# Shaping a minibinder for the phenylalanine–tRNA ligase alpha subunit

This site mixes two kinds of chemistry: its largely helical surface carries exposed hydrophobic side chains among flexible, positively charged lysines and arginines. A binder has to complement both, while paying for the water it strips from every polar group it covers. The target is the phenylalanine–tRNA ligase alpha subunit from Pseudomonadota. Nothing here is measured; all structures and outcomes are computed predictions.

Target sequence: MSQLAELVASATAAIDGATDIAALDAVRVEYLGKKGHLTLQMTTLRELPAEERPAAGAVINEAKQQVTERLNARKDALEAAVLNARLAEETIDVSLPGRRIENGGLHPVTRTHGSH

Starting binder: SMPEMLARLKNQLINGLYSRQVELIERLERRDDELGEAEDTAASNELDRLNTRAVRLVKAAQSMDEARAIFRDGVAKMDAVAA

Each mutant is made from the running best, initially the starting design, and compared with it. Edits are always to the binder, and target residues are labelled as such.

## Tyrosine 18 to arginine

Tyr18, on the first helix, lies against target Met42, Leu45, Pro54 and Gly57 and hydrogen bonds to the backbone of target Ala58. Arginine is predicted to diminish binding greatly. The mutant cannot be placed reliably, but a charged group is probably a poor match for this largely nonpolar patch.

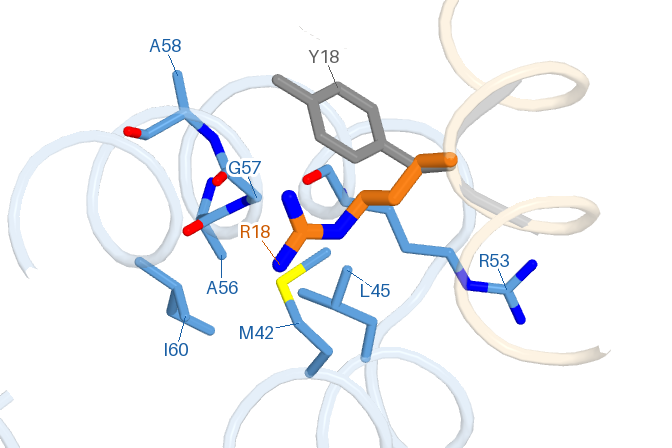
Tyrosine 18 (gray) to arginine (orange), overlaid on the earlier pose, with target residues including Met42, Leu45 and Arg53 in blue. Dashes in these pictures mark polar contacts in a single prediction; some don't hold up in repeat predictions, and the text doesn't count them.

## Isoleucine 14 to methionine, aspartate 33 to tryptophan

Ile14 touches target Pro54, while Asp33, at the end of the first helix, forms a salt bridge with target Lys34. The modelled interface deteriorates. Losing the charge pair may matter, but with no dependable pose and simultaneous edits, the cause stays open.

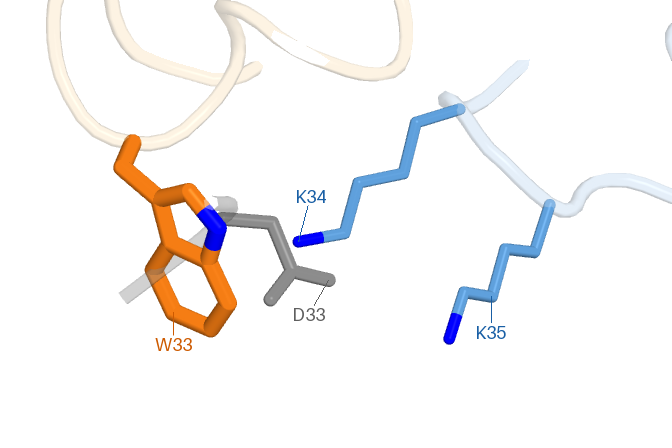
Aspartate 33 to tryptophan, beside target Lys34 and Lys35.

## Aspartate 40 to phenylalanine

Asp40, on the second helix, rests against target Lys34 and pairs with its charge. Phenylalanine is predicted to boost binding greatly, and this mutant becomes the running best.

The ring covers target Gly33, Lys34 and Thr39. Elsewhere, hydrogen bonds to target Arg53, Asn61 and Lys34 appear, and contact with target Lys35 goes. Glycine leaves the backbone accessible and lysine has a long hydrocarbon stem, so covering them plausibly earns more than an exposed salt bridge.

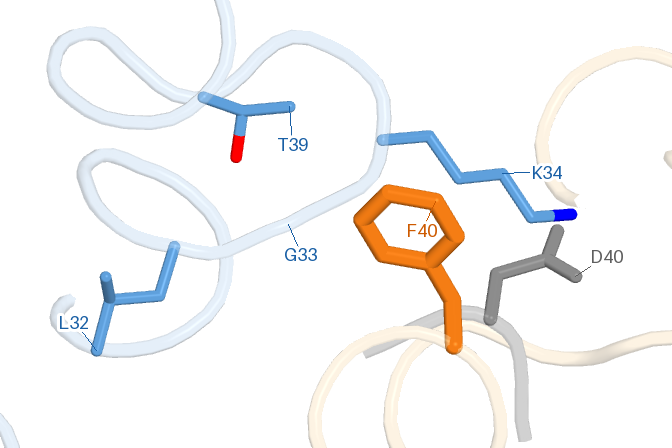
Aspartate 40 to phenylalanine, with target Leu32, Gly33, Lys34 and Thr39.

## Glutamate 26 to lysine, alanine 38 to glycine

Glu26, on the first helix, forms a salt bridge with target Arg46; Ala38, on the second, grazes target Arg28. Together the edits are predicted to diminish binding.

Lys26 touches target Thr43 but brings positive charge near target Arg46, and binder Asn15 loses its hydrogen bond to target Arg53. Gly38 stays peripheral. Repulsion is a likely cause, though glycine could also loosen the helix.

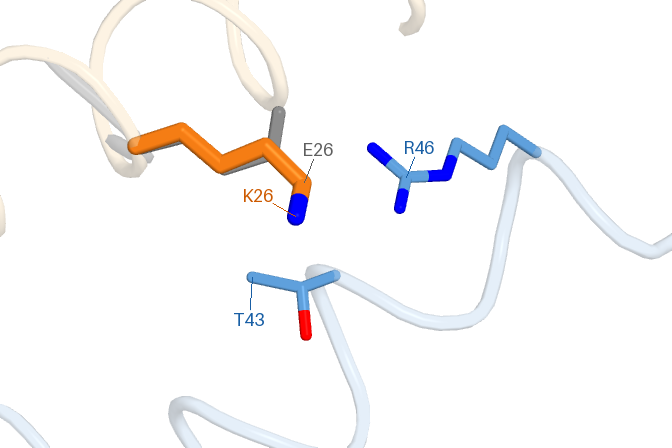
Glutamate 26 to lysine, near target Thr43 and Arg46.

## Tyrosine 18 to serine

Tyr18 still covers the patch around target Met42 and Pro54. With serine, the modelled interface deteriorates sharply. Ser18 only skims target Leu45, Arg53 and Gly57, and binder Asn15 loses contacts too. Serine is presumably too small to replace the ring, and a new hydrogen bond from binder Thr52 to target Gln65 does not compensate.

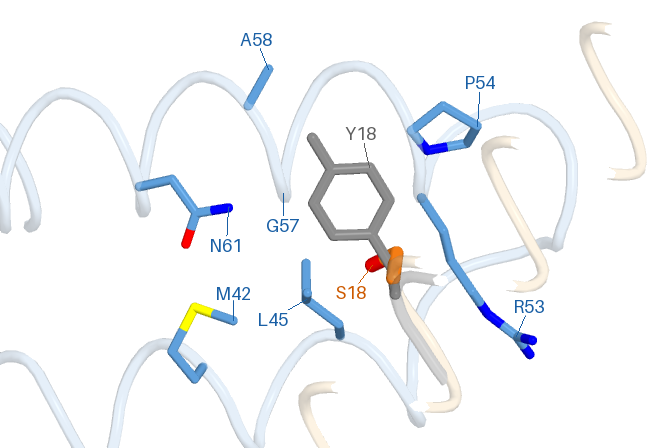
Tyrosine 18 to serine, facing target Met42, Leu45, Pro54 and Gly57.

## Asparagine 15 to serine

Asn15, on the first helix, touches target Ala50 and Pro54 and hydrogen bonds to the target's Ala50 backbone and Arg53. The modelled interface improves, so serine is carried forward.

Ser15 keeps all these interactions, and binder Tyr18 now also reaches target Arg53. Perhaps the shorter side chain lets the helix settle more comfortably while doing the same job.

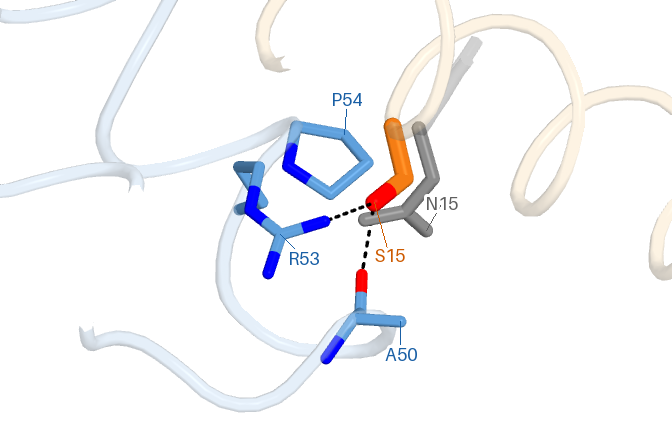
Asparagine 15 to serine, with target Ala50, Arg53 and Pro54.

## Glutamate 37 to histidine, phenylalanine 40 to asparagine

Glu37, early in the second helix, contacts target Val29 and Lys34 and makes backbone-mediated hydrogen bonds with target Arg28 and Lys34. Phe40 covers target Gly33, Lys34 and Thr39. This pair is predicted to diminish binding severely.

His37 makes no lasting contact, Asn40 hardly reaches target Lys34, and even distant binder Tyr18 loses its hydrogen bond. The hold on the target's loop seems to fail, though neither edit can be singled out.

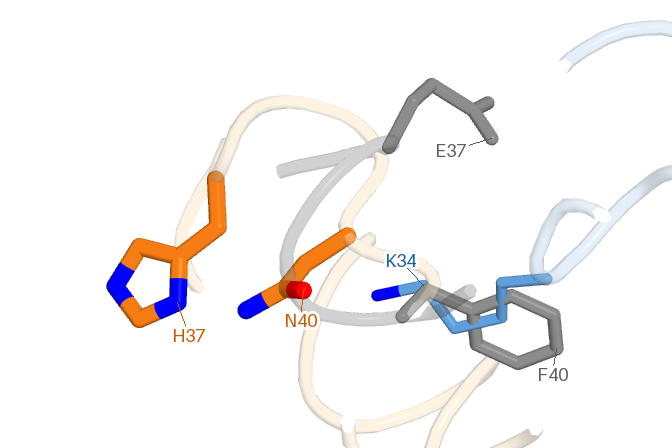
Phenylalanine 40 to asparagine and glutamate 37 to histidine near target Lys34, with the old binder overlaid on the new pose.

## Glutamate 37 to tryptophan

Here Glu37, with its links to target Arg28, Val29 and Lys34, changes alone. The modelled interface deteriorates greatly. Trp37 spreads across those residues and target Gly33, but the hydrogen bonds disappear. Extra surface contact apparently cannot replace the polar interactions at this position.

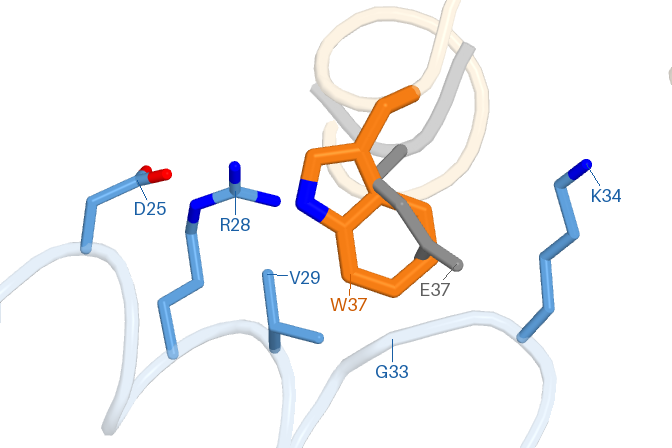
Glutamate 37 to tryptophan, among target Arg28, Val29, Gly33 and Lys34.

## Phenylalanine 40 to tyrosine

This edit adds a hydroxyl to the ring lying on target Gly33, Lys34 and Thr39. It is predicted to diminish binding. Tyr40 loses target Thr39, and other losses include the hydrogen bond from binder Thr41 to the target's Leu32 backbone. Accommodating the hydroxyl may displace the ring and its neighbours.

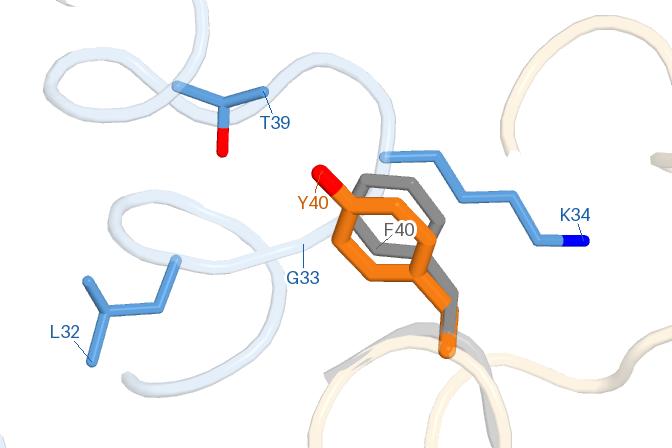
Phenylalanine 40 to tyrosine, with target Leu32, Gly33, Lys34 and Thr39.

## Aspartate 32 to proline

Asp32, near the end of the first helix, pairs with the charge of target Lys34. Predicted binding is essentially unchanged, and the running best stands. Pro32 has no persistent target contact, and binder Ser19 loses its hydrogen bond to target Arg53, suggesting that neither lost interaction contributes much.

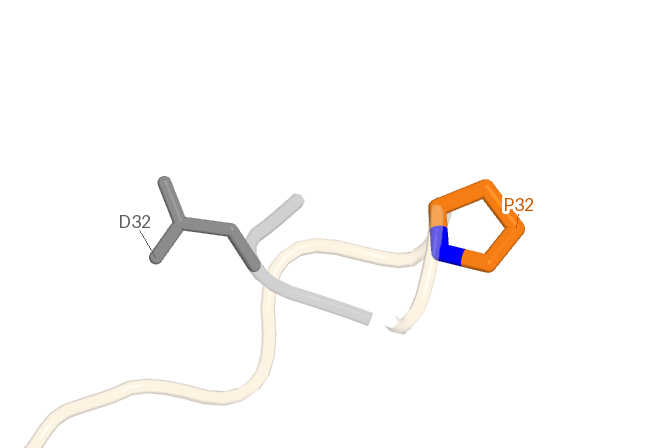
Aspartate 32 to proline, with the old binder overlaid on the new pose.

## Isoleucine 14 to leucine, aspartate 48 to glycine

Ile14 touches target Pro54; Asp48, on the second helix, lies against target Lys64 in a salt bridge. The combination is predicted to boost binding, and both edits join the running best.

Leu14 keeps the proline contact, while Gly48 gives up the bridge and only brushes target Asn61. Binder Tyr18 trades contact with target Arg53 for target Ala58. A subtle reseating is possible, but the contacts do not explain the gain or show which edit supplies it.

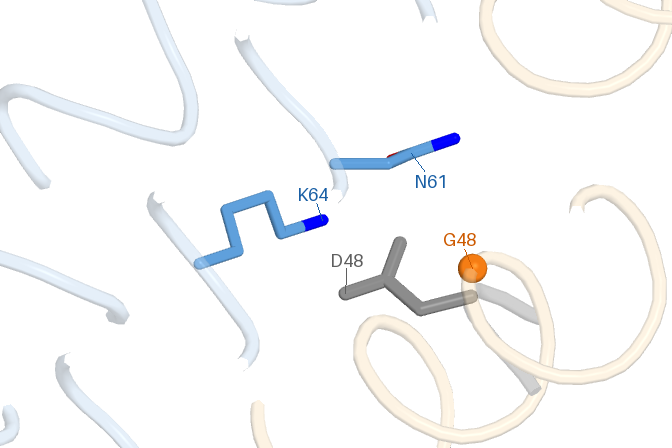
Aspartate 48 to glycine, near target Asn61 and Lys64.

## Phenylalanine 40 to tyrosine, alongside Leu14 and Gly48

In the new running best, Phe40 still meets target Gly33, Lys34 and Thr39. With tyrosine, the modelled interface deteriorates sharply. Contact with target Thr39 again vanishes, as does the hydrogen bond from binder Thr41 to target Leu32, strengthening the inference that the hydroxyl fits poorly.

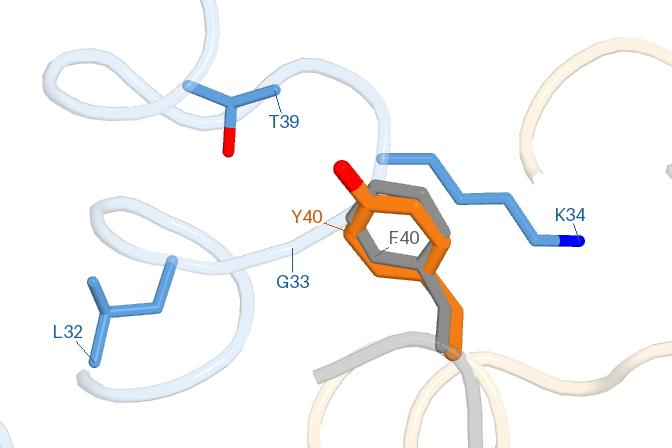
Phenylalanine 40 to tyrosine, beside target Leu32, Gly33, Lys34 and Thr39.

## Tyrosine 18 to tryptophan, valine 22 to lysine

Tyr18 occupies its patch, hydrogen bonded to target Ala58. One turn along, Val22 touches target Met42, Thr43 and Leu45. These edits are predicted to diminish binding greatly.

Trp18 retains much of the packing but loses target Ala58, Lys22 sits near positively charged target Arg46, and binder Ser15 lets go of target Ala50. Ring bulk, repulsion and lost valine packing could each contribute.

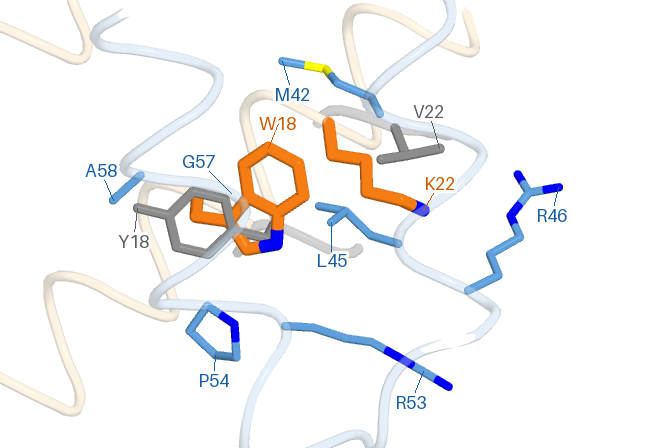
Tyrosine 18 to tryptophan and valine 22 to lysine, with target Met42, Leu45, Arg46 and Pro54.

## Serine 19 to glycine

Ser19, on the first helix, hydrogen bonds to target Arg53. The modelled interface holds about level, and the edit is not kept. Gly19 scarcely contacts the arginine. The bond is probably worth little because water can satisfy the same groups.

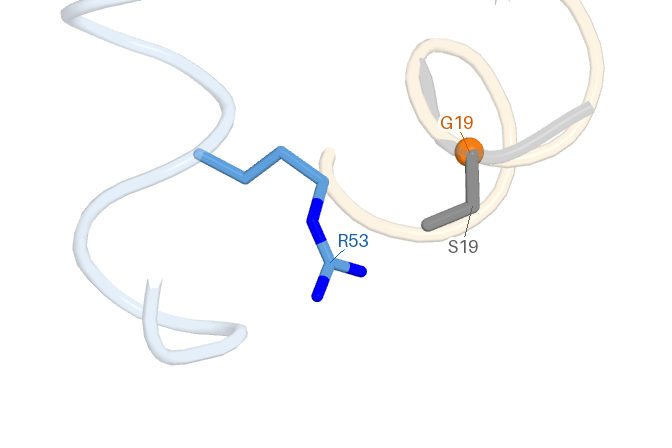
Serine 19 to glycine, next to target Arg53.

## Serine 15 to proline, aspartate 32 to lysine

Ser15 touches target Ala50 and Pro54 and bonds to the former's backbone; Asp32 holds target Lys34 through a salt bridge and a backbone hydrogen bond. Predicted binding hardly moves, so the running best stays.

Pro15 keeps the packing without the hydrogen bond, and Lys32 finds no stable partner. A compact fit may be what counts at position 15, although the edits could offset each other.

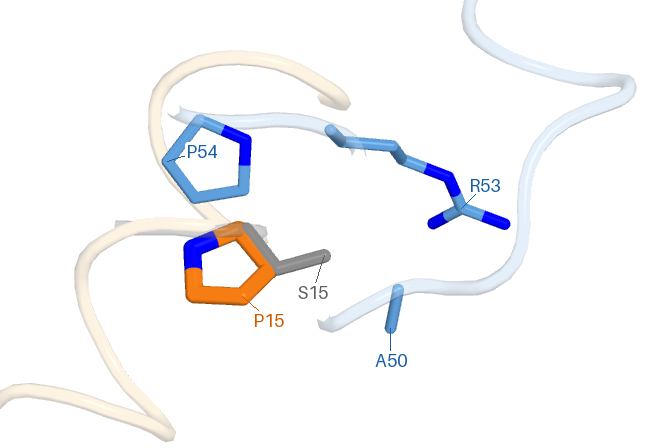
Serine 15 to proline, with target Ala50, Arg53 and Pro54.

## Tyrosine 18 to phenylalanine, serine 19 to aspartate

Tyr18 combines ring packing with its bond to target Ala58, and Ser19 bonds to target Arg53. The modelled interface fares about the same, and neither edit is retained.

Phe18 covers the same residues without the hydrogen bond, Asp19 forms a salt bridge with target Arg53, and binder Ser15 loses packing. The ring likely matters more than its hydroxyl, unless the new bridge masks a loss.

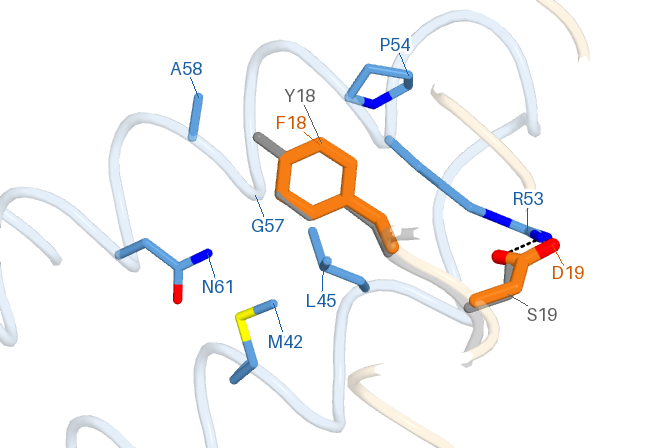
Tyrosine 18 to phenylalanine and serine 19 to aspartate, with target Met42, Leu45, Arg53 and Ala58.

## Glutamine 21 to asparagine, glutamate 26 to leucine

Gln21, on the first helix, touches target Met42 and hydrogen bonds to target Asn61; Glu26 pairs with target Arg46. The modelled interface deteriorates severely.

Asn21 keeps the bond but loses the methionine. Leu26 lies against target Met42, Thr43 and Arg46. Binder Glu29 takes over the salt bridge, binder Arg30 comes near the same arginine, and binder Leu14 and Ser15 lose contacts. This suggests a shifted helix, which either edit might cause.

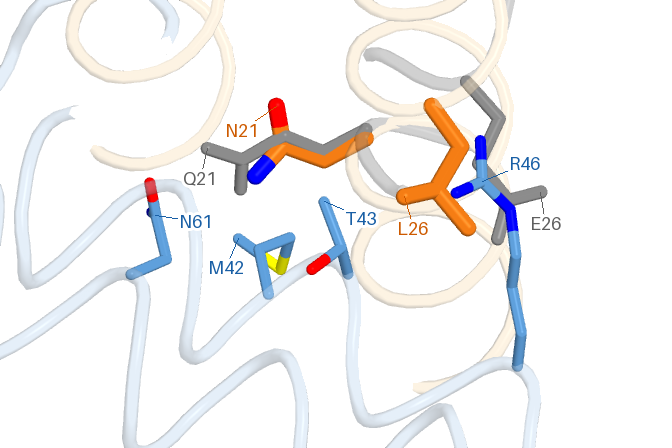
Glutamate 26 to leucine and glutamine 21 to asparagine near target Met42, Thr43, Arg46 and Asn61, with the old binder overlaid on the new pose.

## Glutamate 23 to aspartate, glutamate 37 to aspartate

Glu23, on the first helix, only just reaches target Arg46. Glu37 touches target Val29 and Lys34 and bonds to the lysine's backbone. Shortening both leaves predicted binding much as it is, and the running best stands.

Asp23 forms a salt bridge with target Arg46. Asp37 forms one with target Arg28 and keeps the backbone bond, but loses packing. The gains and losses may cancel.

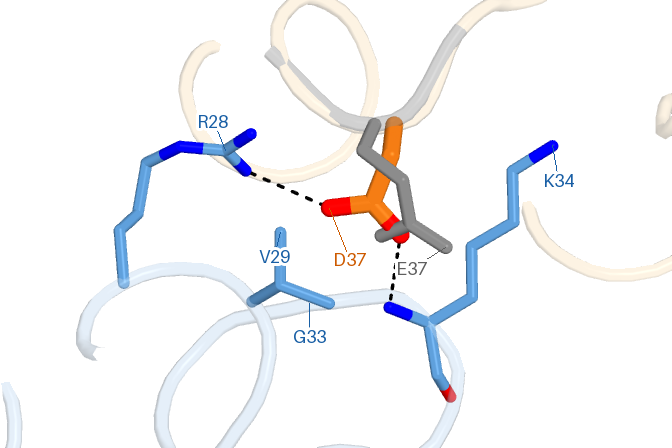
Glutamate 37 to aspartate, with target Arg28, Val29, Gly33 and Lys34.

## Glutamate 37 to methionine

This edit puts an uncharged side chain of similar length where Glu37 meets target Val29 and Lys34. It is predicted to diminish binding.

Met37 touches target Lys34 and makes a backbone hydrogen bond to target Arg28, but loses the target's Val29 and the bond to its Lys34 backbone. Only the acidic residues tried here make that bond, which may explain the preference.

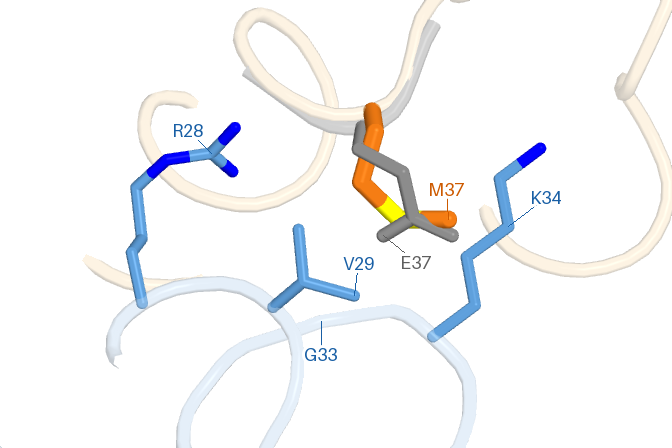
Glutamate 37 to methionine, with target Arg28, Val29, Gly33 and Lys34.

## The overall best design

The top-ranked design carries isoleucine 14 to leucine, asparagine 15 to serine, aspartate 40 to phenylalanine and aspartate 48 to glycine. Together they are predicted to boost binding greatly over the start, and the interface is modelled with confidence.

Final binder: SMPEMLARLKNQLLSGLYSRQVELIERLERRDDELGEAEFTAASNELGRLNTRAVRLVKAAQSMDEARAIFRDGVAKMDAVAA

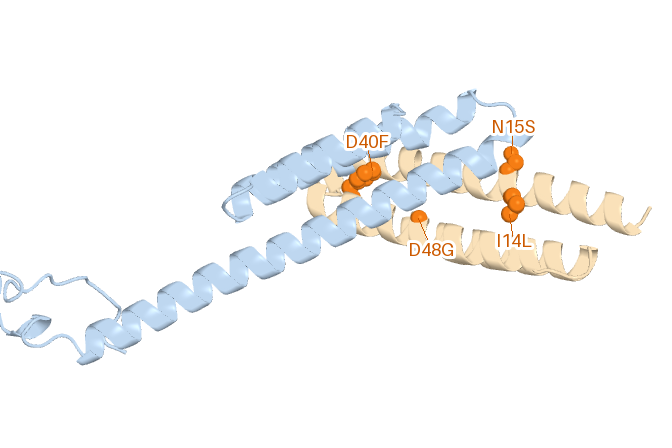
The whole final complex, with the target pale blue, the binder pale orange and side chains that differ from the start as orange spheres.

## What this target wants from a binder

The predictions favor an aromatic anchor on each of the contacting helices. Position 18 wants tyrosine, or possibly phenylalanine, over target Met42, Leu45, Pro54 and Gly57. Position 40 wants phenylalanine against target Gly33, Lys34 and Thr39, supported by an acid at position 37 that hydrogen bonds to the target's loop backbone.

Around these anchors, the models favor a compact residue such as serine at position 15. Paired edits suggest, less firmly, keeping binder Leu14, Gln21, Val22 and Gly48, with Glu26 opposite target Arg46. Positions 19 and 32 appear tolerant, so a hydrogen bond or salt bridge in a model need not be an important one.

The predictions argue against arginine or serine at 18, aspartate or tyrosine at 40, hydrophobic replacements at 37 and, more tentatively, positive charge at 22 or 26 beside target Arg46.